Design of a minibinder against the divalent cation tolerance protein from Hyphomicrobiales

Target sequence: MADDTPVLVYSTFPDTASARAAAGVLVRERLAACVNMIPGMKSVYVWKGNVEENTEIVFIAKTMQTRSDAVMATIRKYHPYDEPALIVLPTAGGAQSFCDWIEEQVAG

Starting binder: GDIIVHRDGDKLYALFIVRSPHRSRGGSIIIEVSDSLTDEEAEAFVRENYDEFKRVAKENPGAIIKVN

This is the structural model for those sequences.
Amino acid sequence: MADDTPVLVYSTFPDTASARAAAGVLVRERLAACVNMIPGMKSVYVWKGNVEENTEIVFIAKTMQTRSDAVMATIRKYHPYDEPALIVLPTAGGAQSFCDWIEEQVAG
Amino acid sequence: GDIIVHRDGDKLYALFIVRSPHRSRGGSIIIEVSDSLTDEEAEAFVRENYDEFKRVAKENPGAIIKVN
């Protein structure tokens, strides 16, 4: 059986209140080692036939693959969108001490 | 919208989430309420002022609002 691996869980949020709340829960409950919140992201998309633009926050949780379903469920609970972006990004590797730190933070 | 009440130190907060079927619309605010309220009373307070807080969350997402 392959070892558990670090992954990034990618999402986007419309505001800092919900993003900070989700990030805080993820870290306090040891579901993620840390969360990056990057404001000022411009999104462009089509909605009901119209090209729209918005400003959002990039949300990246650093965790282990085996935690990723729980991370996504928690994000959804705190998320203002009915269908938020939730994508698990696998990693091809990383600095060993950093990957070890991620695993240690979520080991419980 | 969803209301999630929590205490942080001596302060009592309500996270008010206005959900949206639109992929990028929706928003939330944090409402600091009197710490003398119970969690249930804090939730009730937000629900009693639902339309106003919904408007604030849509117009000024991410705001932290202090009420007396």

All structures and effects on binding described here were computed, not measured.

Round 1. The binder substitution P21Y left computed binding essentially unchanged. Neither the proline nor the tyrosine version settled into a reliable position on the target, so this loop residue had no dependable contacts to compare. The starting design remained the template.

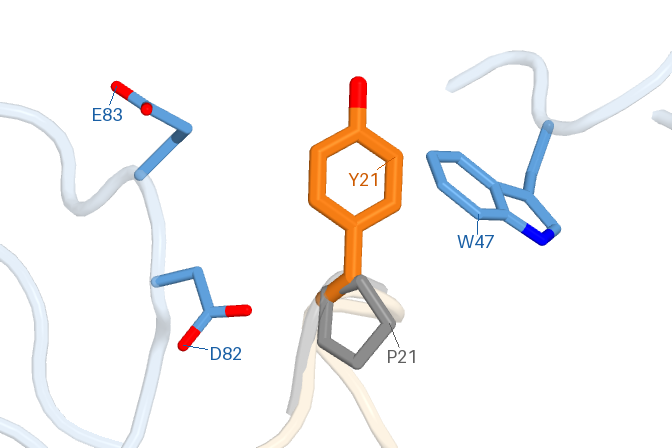
P21Y near target W47, D82 and E83, with the old side chain in gray, the new one in orange and target residues in blue. Here and below, any dashes link polar atoms that lie close in one sampled model; the text goes by what most predictions agree on, which may be fewer bonds.

Round 2. H22N, at the next position in the binder loop, came out about level in the prediction. Replacing the imidazole ring with a smaller amide left the binder's placement as uncertain as before, and the substitution was not kept.

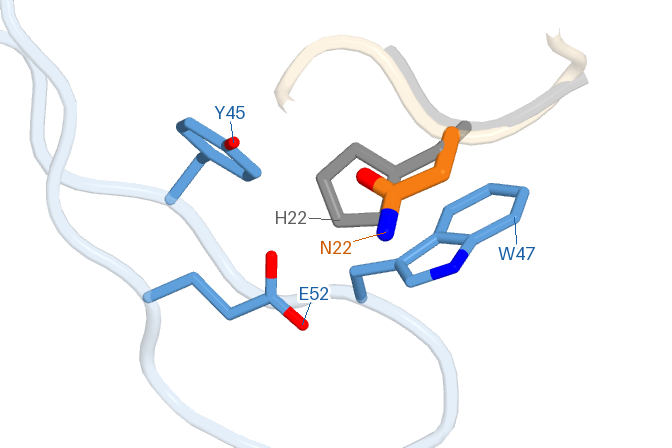
H22N beside target Y45, W47 and E52.

Round 3. With R19T, the modelled interface neither improved nor deteriorated appreciably. A long, positive loop side chain became a short, neutral one, but without a credible binding mode for either, this said little about what the position needed. The template stayed the same.

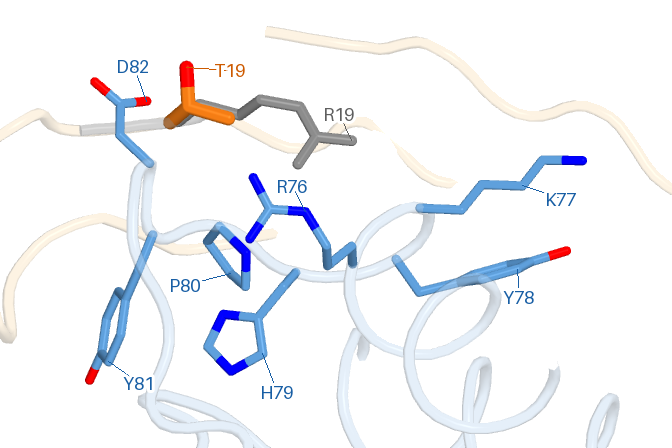
R19T with the target segment from R76 to D82.

Round 4. The combination of I17Y, S20K and S24F underperformed in silico. It enlarged a residue in the binder's second strand and two in the following loop, and the binder still found no convincing position. The loss could not be assigned to any one substitution, and the set was dropped.

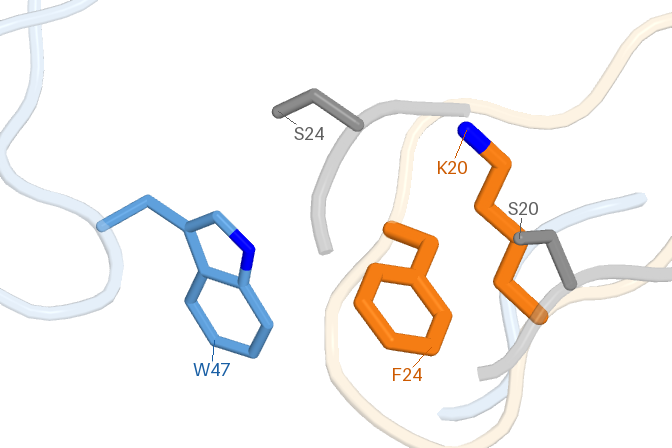
S24F and S20K near target W47, with the old binder laid onto the new pose.

Round 5. Computed binding went down with G62K. A lysine in place of this loop glycine added charge and reduced backbone freedom, but both models were too uncertain for contacts to explain the decline. The template kept its glycine.

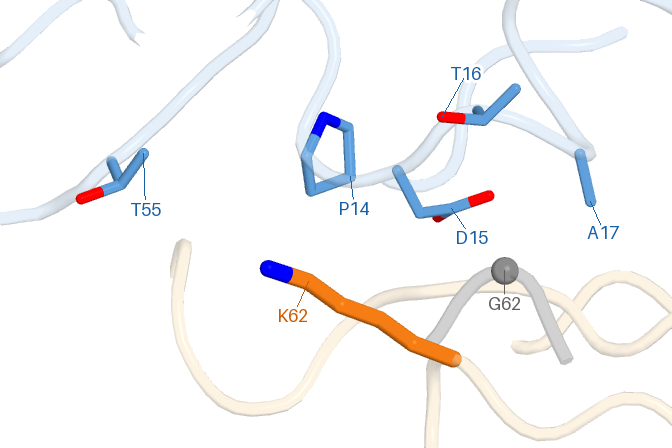
G62K with target P14, D15, T16, A17 and T55.

Round 6. R19E came out behind in the prediction. It reversed the charge at this loop position, which might have been unwelcome near an acidic part of the target, although no trustworthy arrangement was available to support that idea. The substitution was discarded.

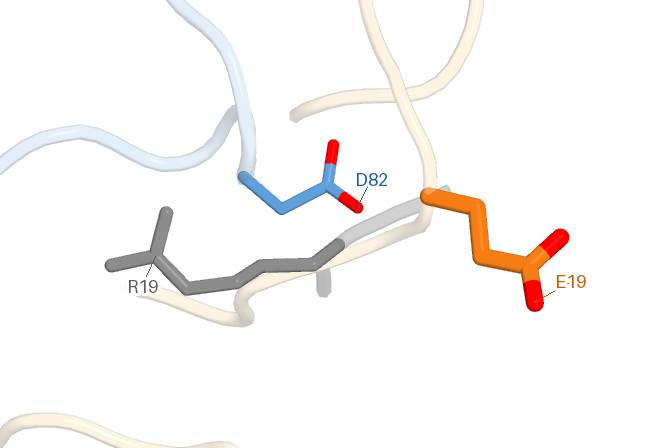
R19E near target D82, with the old binder laid onto the new pose.

Round 7. S24F on its own was predicted to stabilize the complex greatly, and the binder now had a well-defined position. The phenylalanine lay against target Y45 and E56, while its backbone formed hydrogen bonds with target N54 and Y81. The larger side chain probably helped seat the loop by covering surface that serine could not reach. This design became the template, and its gain suggested that I17Y, S20K or both had masked the benefit in round 4.

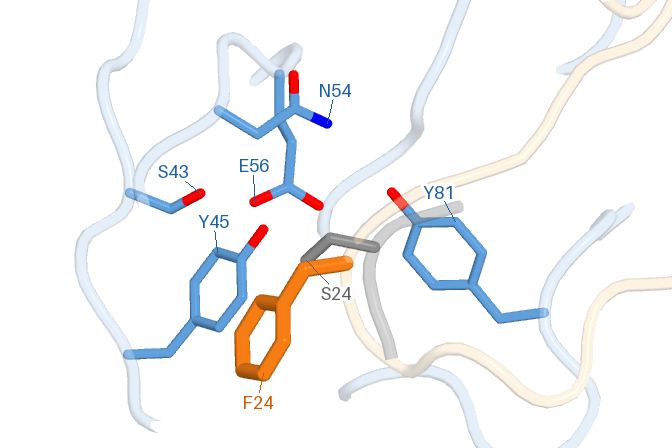
S24F among target S43, Y45, N54, E56 and Y81.

Round 8. The modelled interface deteriorated sharply with S20D. In the template, the backbone of binder S20 was hydrogen bonded to the backbone of target P80 and D82; with aspartate, the binder lost its defined position altogether. Such close backbone pairing may have left little room for a larger side chain, particularly a negative one near target D82. Serine was retained.

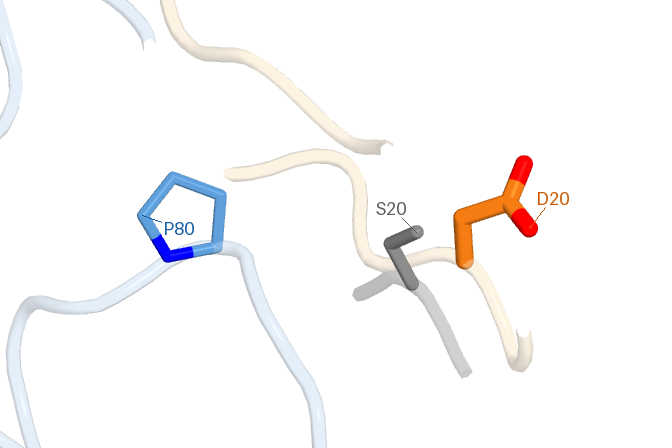
S20D next to target P80.

Round 9. Together, H6D, P21A and G27A outperformed the template in silico. H6, on the binder's first strand, had made no persistent contact, whereas D6 formed a salt bridge with target R28 and a hydrogen bond with target Y78. Binder D8 also gained a salt bridge with target R28, and binder L15 came to rest against target A21, although binder R25 lost its hydrogen bond to the backbone of target E53. The two new alanines only grazed the target, A21 at target W47 and A27 at target D15 and P80. Charge pairing with the arginine was a plausible source of the gain, but no substitution was tested alone. All three entered the template.

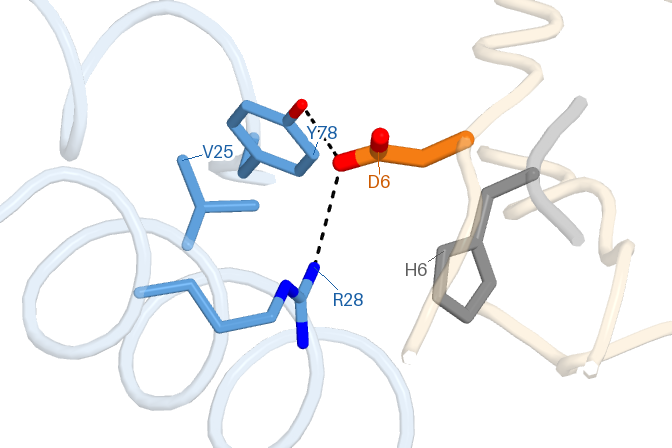
H6D with target V25, R28 and Y78.

Round 10. I4V was predicted to destabilize the complex. The isoleucine, also on the binder's first strand, had rested against both K77 and Y78 of the target, while valine reached only Y78. The missing carbon apparently mattered for spanning this stretch of target helix, and I4 stayed.

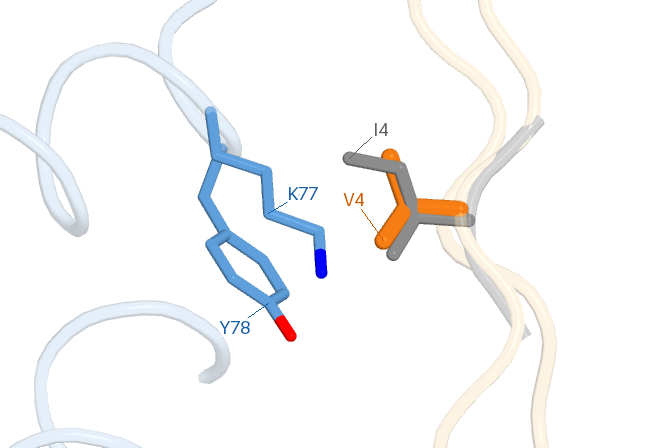
I4V against target K77 and Y78.

Round 11. Computed binding fell steeply with R19M, and the binder could no longer be placed with confidence. The arginine had donated a hydrogen bond to the backbone of target H79, which a methionine side chain cannot do despite its length. That bond probably helped anchor the loop. The indifference to threonine in round 3 was consistent with this, since there had then been no settled interface to lose. R19 was kept.

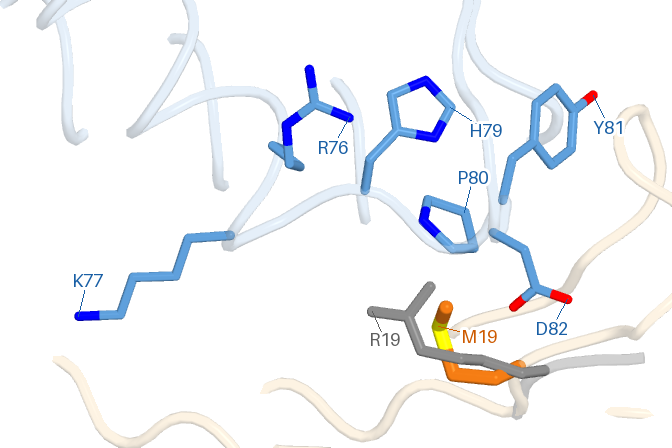
R19M with target R76, K77, H79, P80, Y81 and D82.

Round 12. G26N came out far behind in the prediction. The loop glycine had made only glancing contact with target P14, D15, P80 and Y81, yet asparagine left the complex without a reliable arrangement. Those light contacts did not explain so large a loss; the site may have been too tight for a side chain, or the turn may have needed backbone angles best suited to glycine. The template was unchanged.

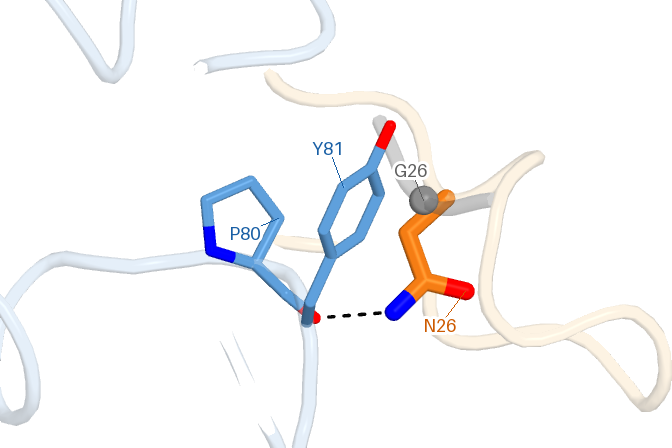
G26N beside target P80 and Y81.

Round 13. F24P underperformed by a wide margin in silico. Proline still lay against target Y45, also touched target N54 and kept the backbone hydrogen bond to it, but the bond to target Y81 disappeared. Nearby, binder H22 left target Y45, and binder R23 lost target W47 while gaining target Y81. Proline restricts the backbone and lacks an amide hydrogen, so it may have forced the loop into a less suitable shape. It was not adopted.

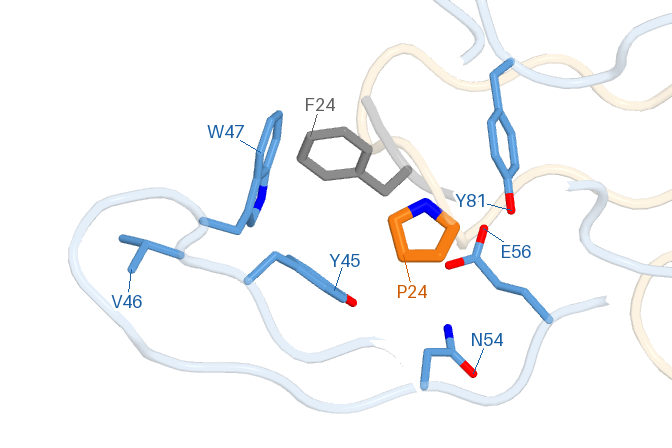
F24P among target Y45, V46, W47, N54, E56 and Y81.

Round 14. With L15V, S28A and I29V in the binder's second and third strands, the modelled interface deteriorated severely. L15 had fitted against target A17, S18, A21 and Y78, of which valine reached only Y78. S28 had been hydrogen bonded to target D15 and S18, whereas alanine, lacking the hydroxyl, merely brushed them and target P80. Position 29 lost only a faint contact with target A17. The hydrogen bonds from binder D6 to target Y78 and from binder G62 to target T16 also vanished, and a new salt bridge between binder R23 and target E83 did not compensate. Positions 15 and 28 were the likelier causes, though their effects could not be separated. None of the three was kept.

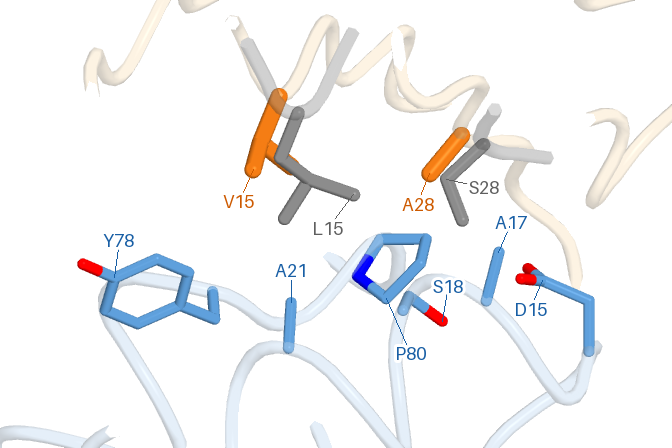
S28A and L15V with target D15, A17, S18, A21, Y78 and P80.

Round 15. H22V was predicted to destabilize the complex strongly. The histidine had lain against target Y45 and W47 and formed a hydrogen bond with target E52, while valine kept only the W47 contact. Binder R23 also came away from target W47 and E83, and binder F24 lost its bond to target Y81 while gaining contact with target E56. A flat ring able to hydrogen bond seemed to suit this aromatic and acidic patch better than a branched hydrocarbon. H22 remained.

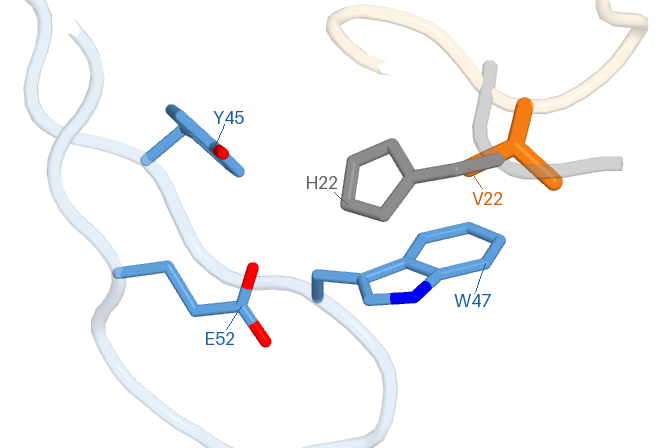
H22V against target Y45, W47 and E52.

Round 16. Computed binding went down when I4V, D8W and H22N were combined. V4 again failed to reach target K77, and W8 exchanged the salt bridge with target R28 for contact with target G24. N22, like valine before it, touched only target W47, so polarity alone did not preserve the bond to target E52. Binder R23 lost target W47, while binder F24 gained target E56 and binder R25 recovered its bond to the backbone of target E53. Because I4V had already cost something alone, the contribution of the other two was uncertain. The set was dropped.

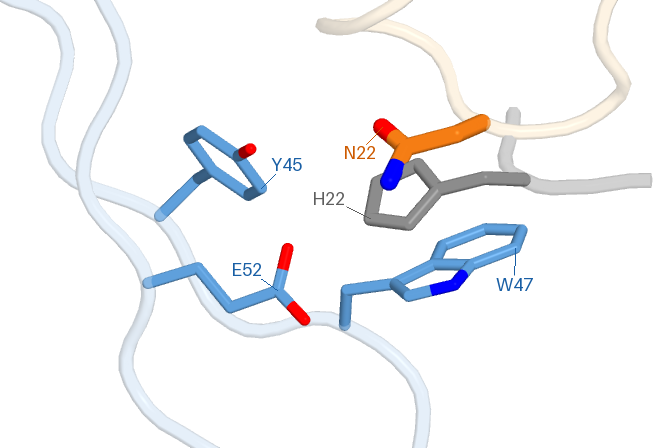
H22N with target Y45, W47 and E52.

Round 17. F24K came out ahead in the prediction. The position gave up its contact with target Y45 and its backbone bonds to target N54 and Y81; instead, lysine lay along target E52 and donated a hydrogen bond to the backbone of target E53. Binder R19 gained a bond to the backbone of target R76, and binder A21 gained contact and a backbone hydrogen bond with target D82. Binder H22 lost target Y45, and binder R23 lost target W47 and E83. A flexible, positive side chain plausibly suited this acidic strand and let the loop settle differently. Neither an aromatic ring nor the bond to target Y81 was therefore essential here, and K24 was kept.

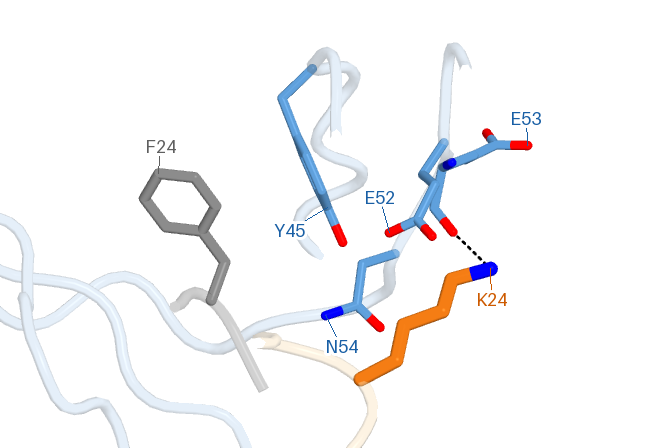
F24K with target Y45, E52, E53 and N54, with the old binder laid onto the new pose.

The design from round 17 was the best overall. It carried H6D, P21A, S24K and G27A, had a confidently modelled interface and far outperformed the starting binder in silico.

Final binder: GDIIVDRDGDKLYALFIVRSAHRKRGASIIIEVSDSLTDEEAEAFVRENYDEFKRVAKENPGAIIKVN

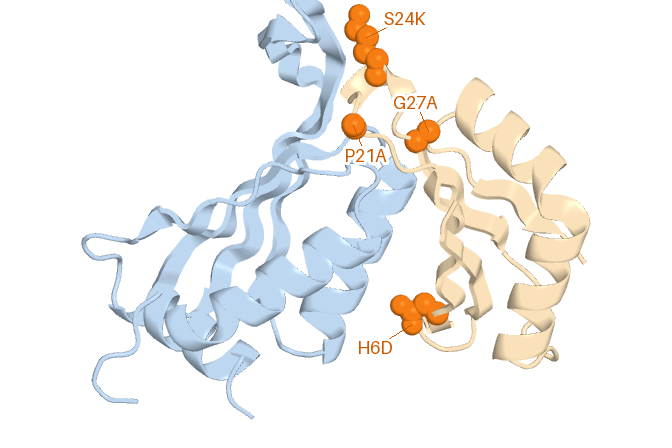
The final complex, with the target in pale blue, the binder in pale orange and side chains that differ from the start as orange spheres.

The predictions favored a binder whose loop followed the target backbone closely. Binder R19 donated hydrogen bonds to the backbone of target R76, K77 and H79, while the backbone of binder S20 paired with target P80 and D82. Beside them, binder H22 met target W47 and E52, and binder R23 lay against target Y45 and Y81 and formed a salt bridge with target E56. Position 24 favored a large side chain, with lysine doing best.

Along the target's helices, the predictions favored full-sized aliphatic residues: binder I4 against target K77 and Y78, and binder L15 against target A17, S18, A21 and Y78. Binder I17 and I30 added contacts with target Y78 and P80, and with target A17, respectively. The best model also placed acidic side chains at binder positions 6 and 8 opposite target R28, a hydroxyl at 28 between target D15 and S18, and the backbone of binder G62 against target T16.

The clearest predicted penalties came from methionine at binder position 19, aspartate at 20, valine at 22, proline at 24, asparagine at 26 and shortening of I4. Trimming L15 and S28 also appeared worth avoiding, although that evidence came only from a combined substitution.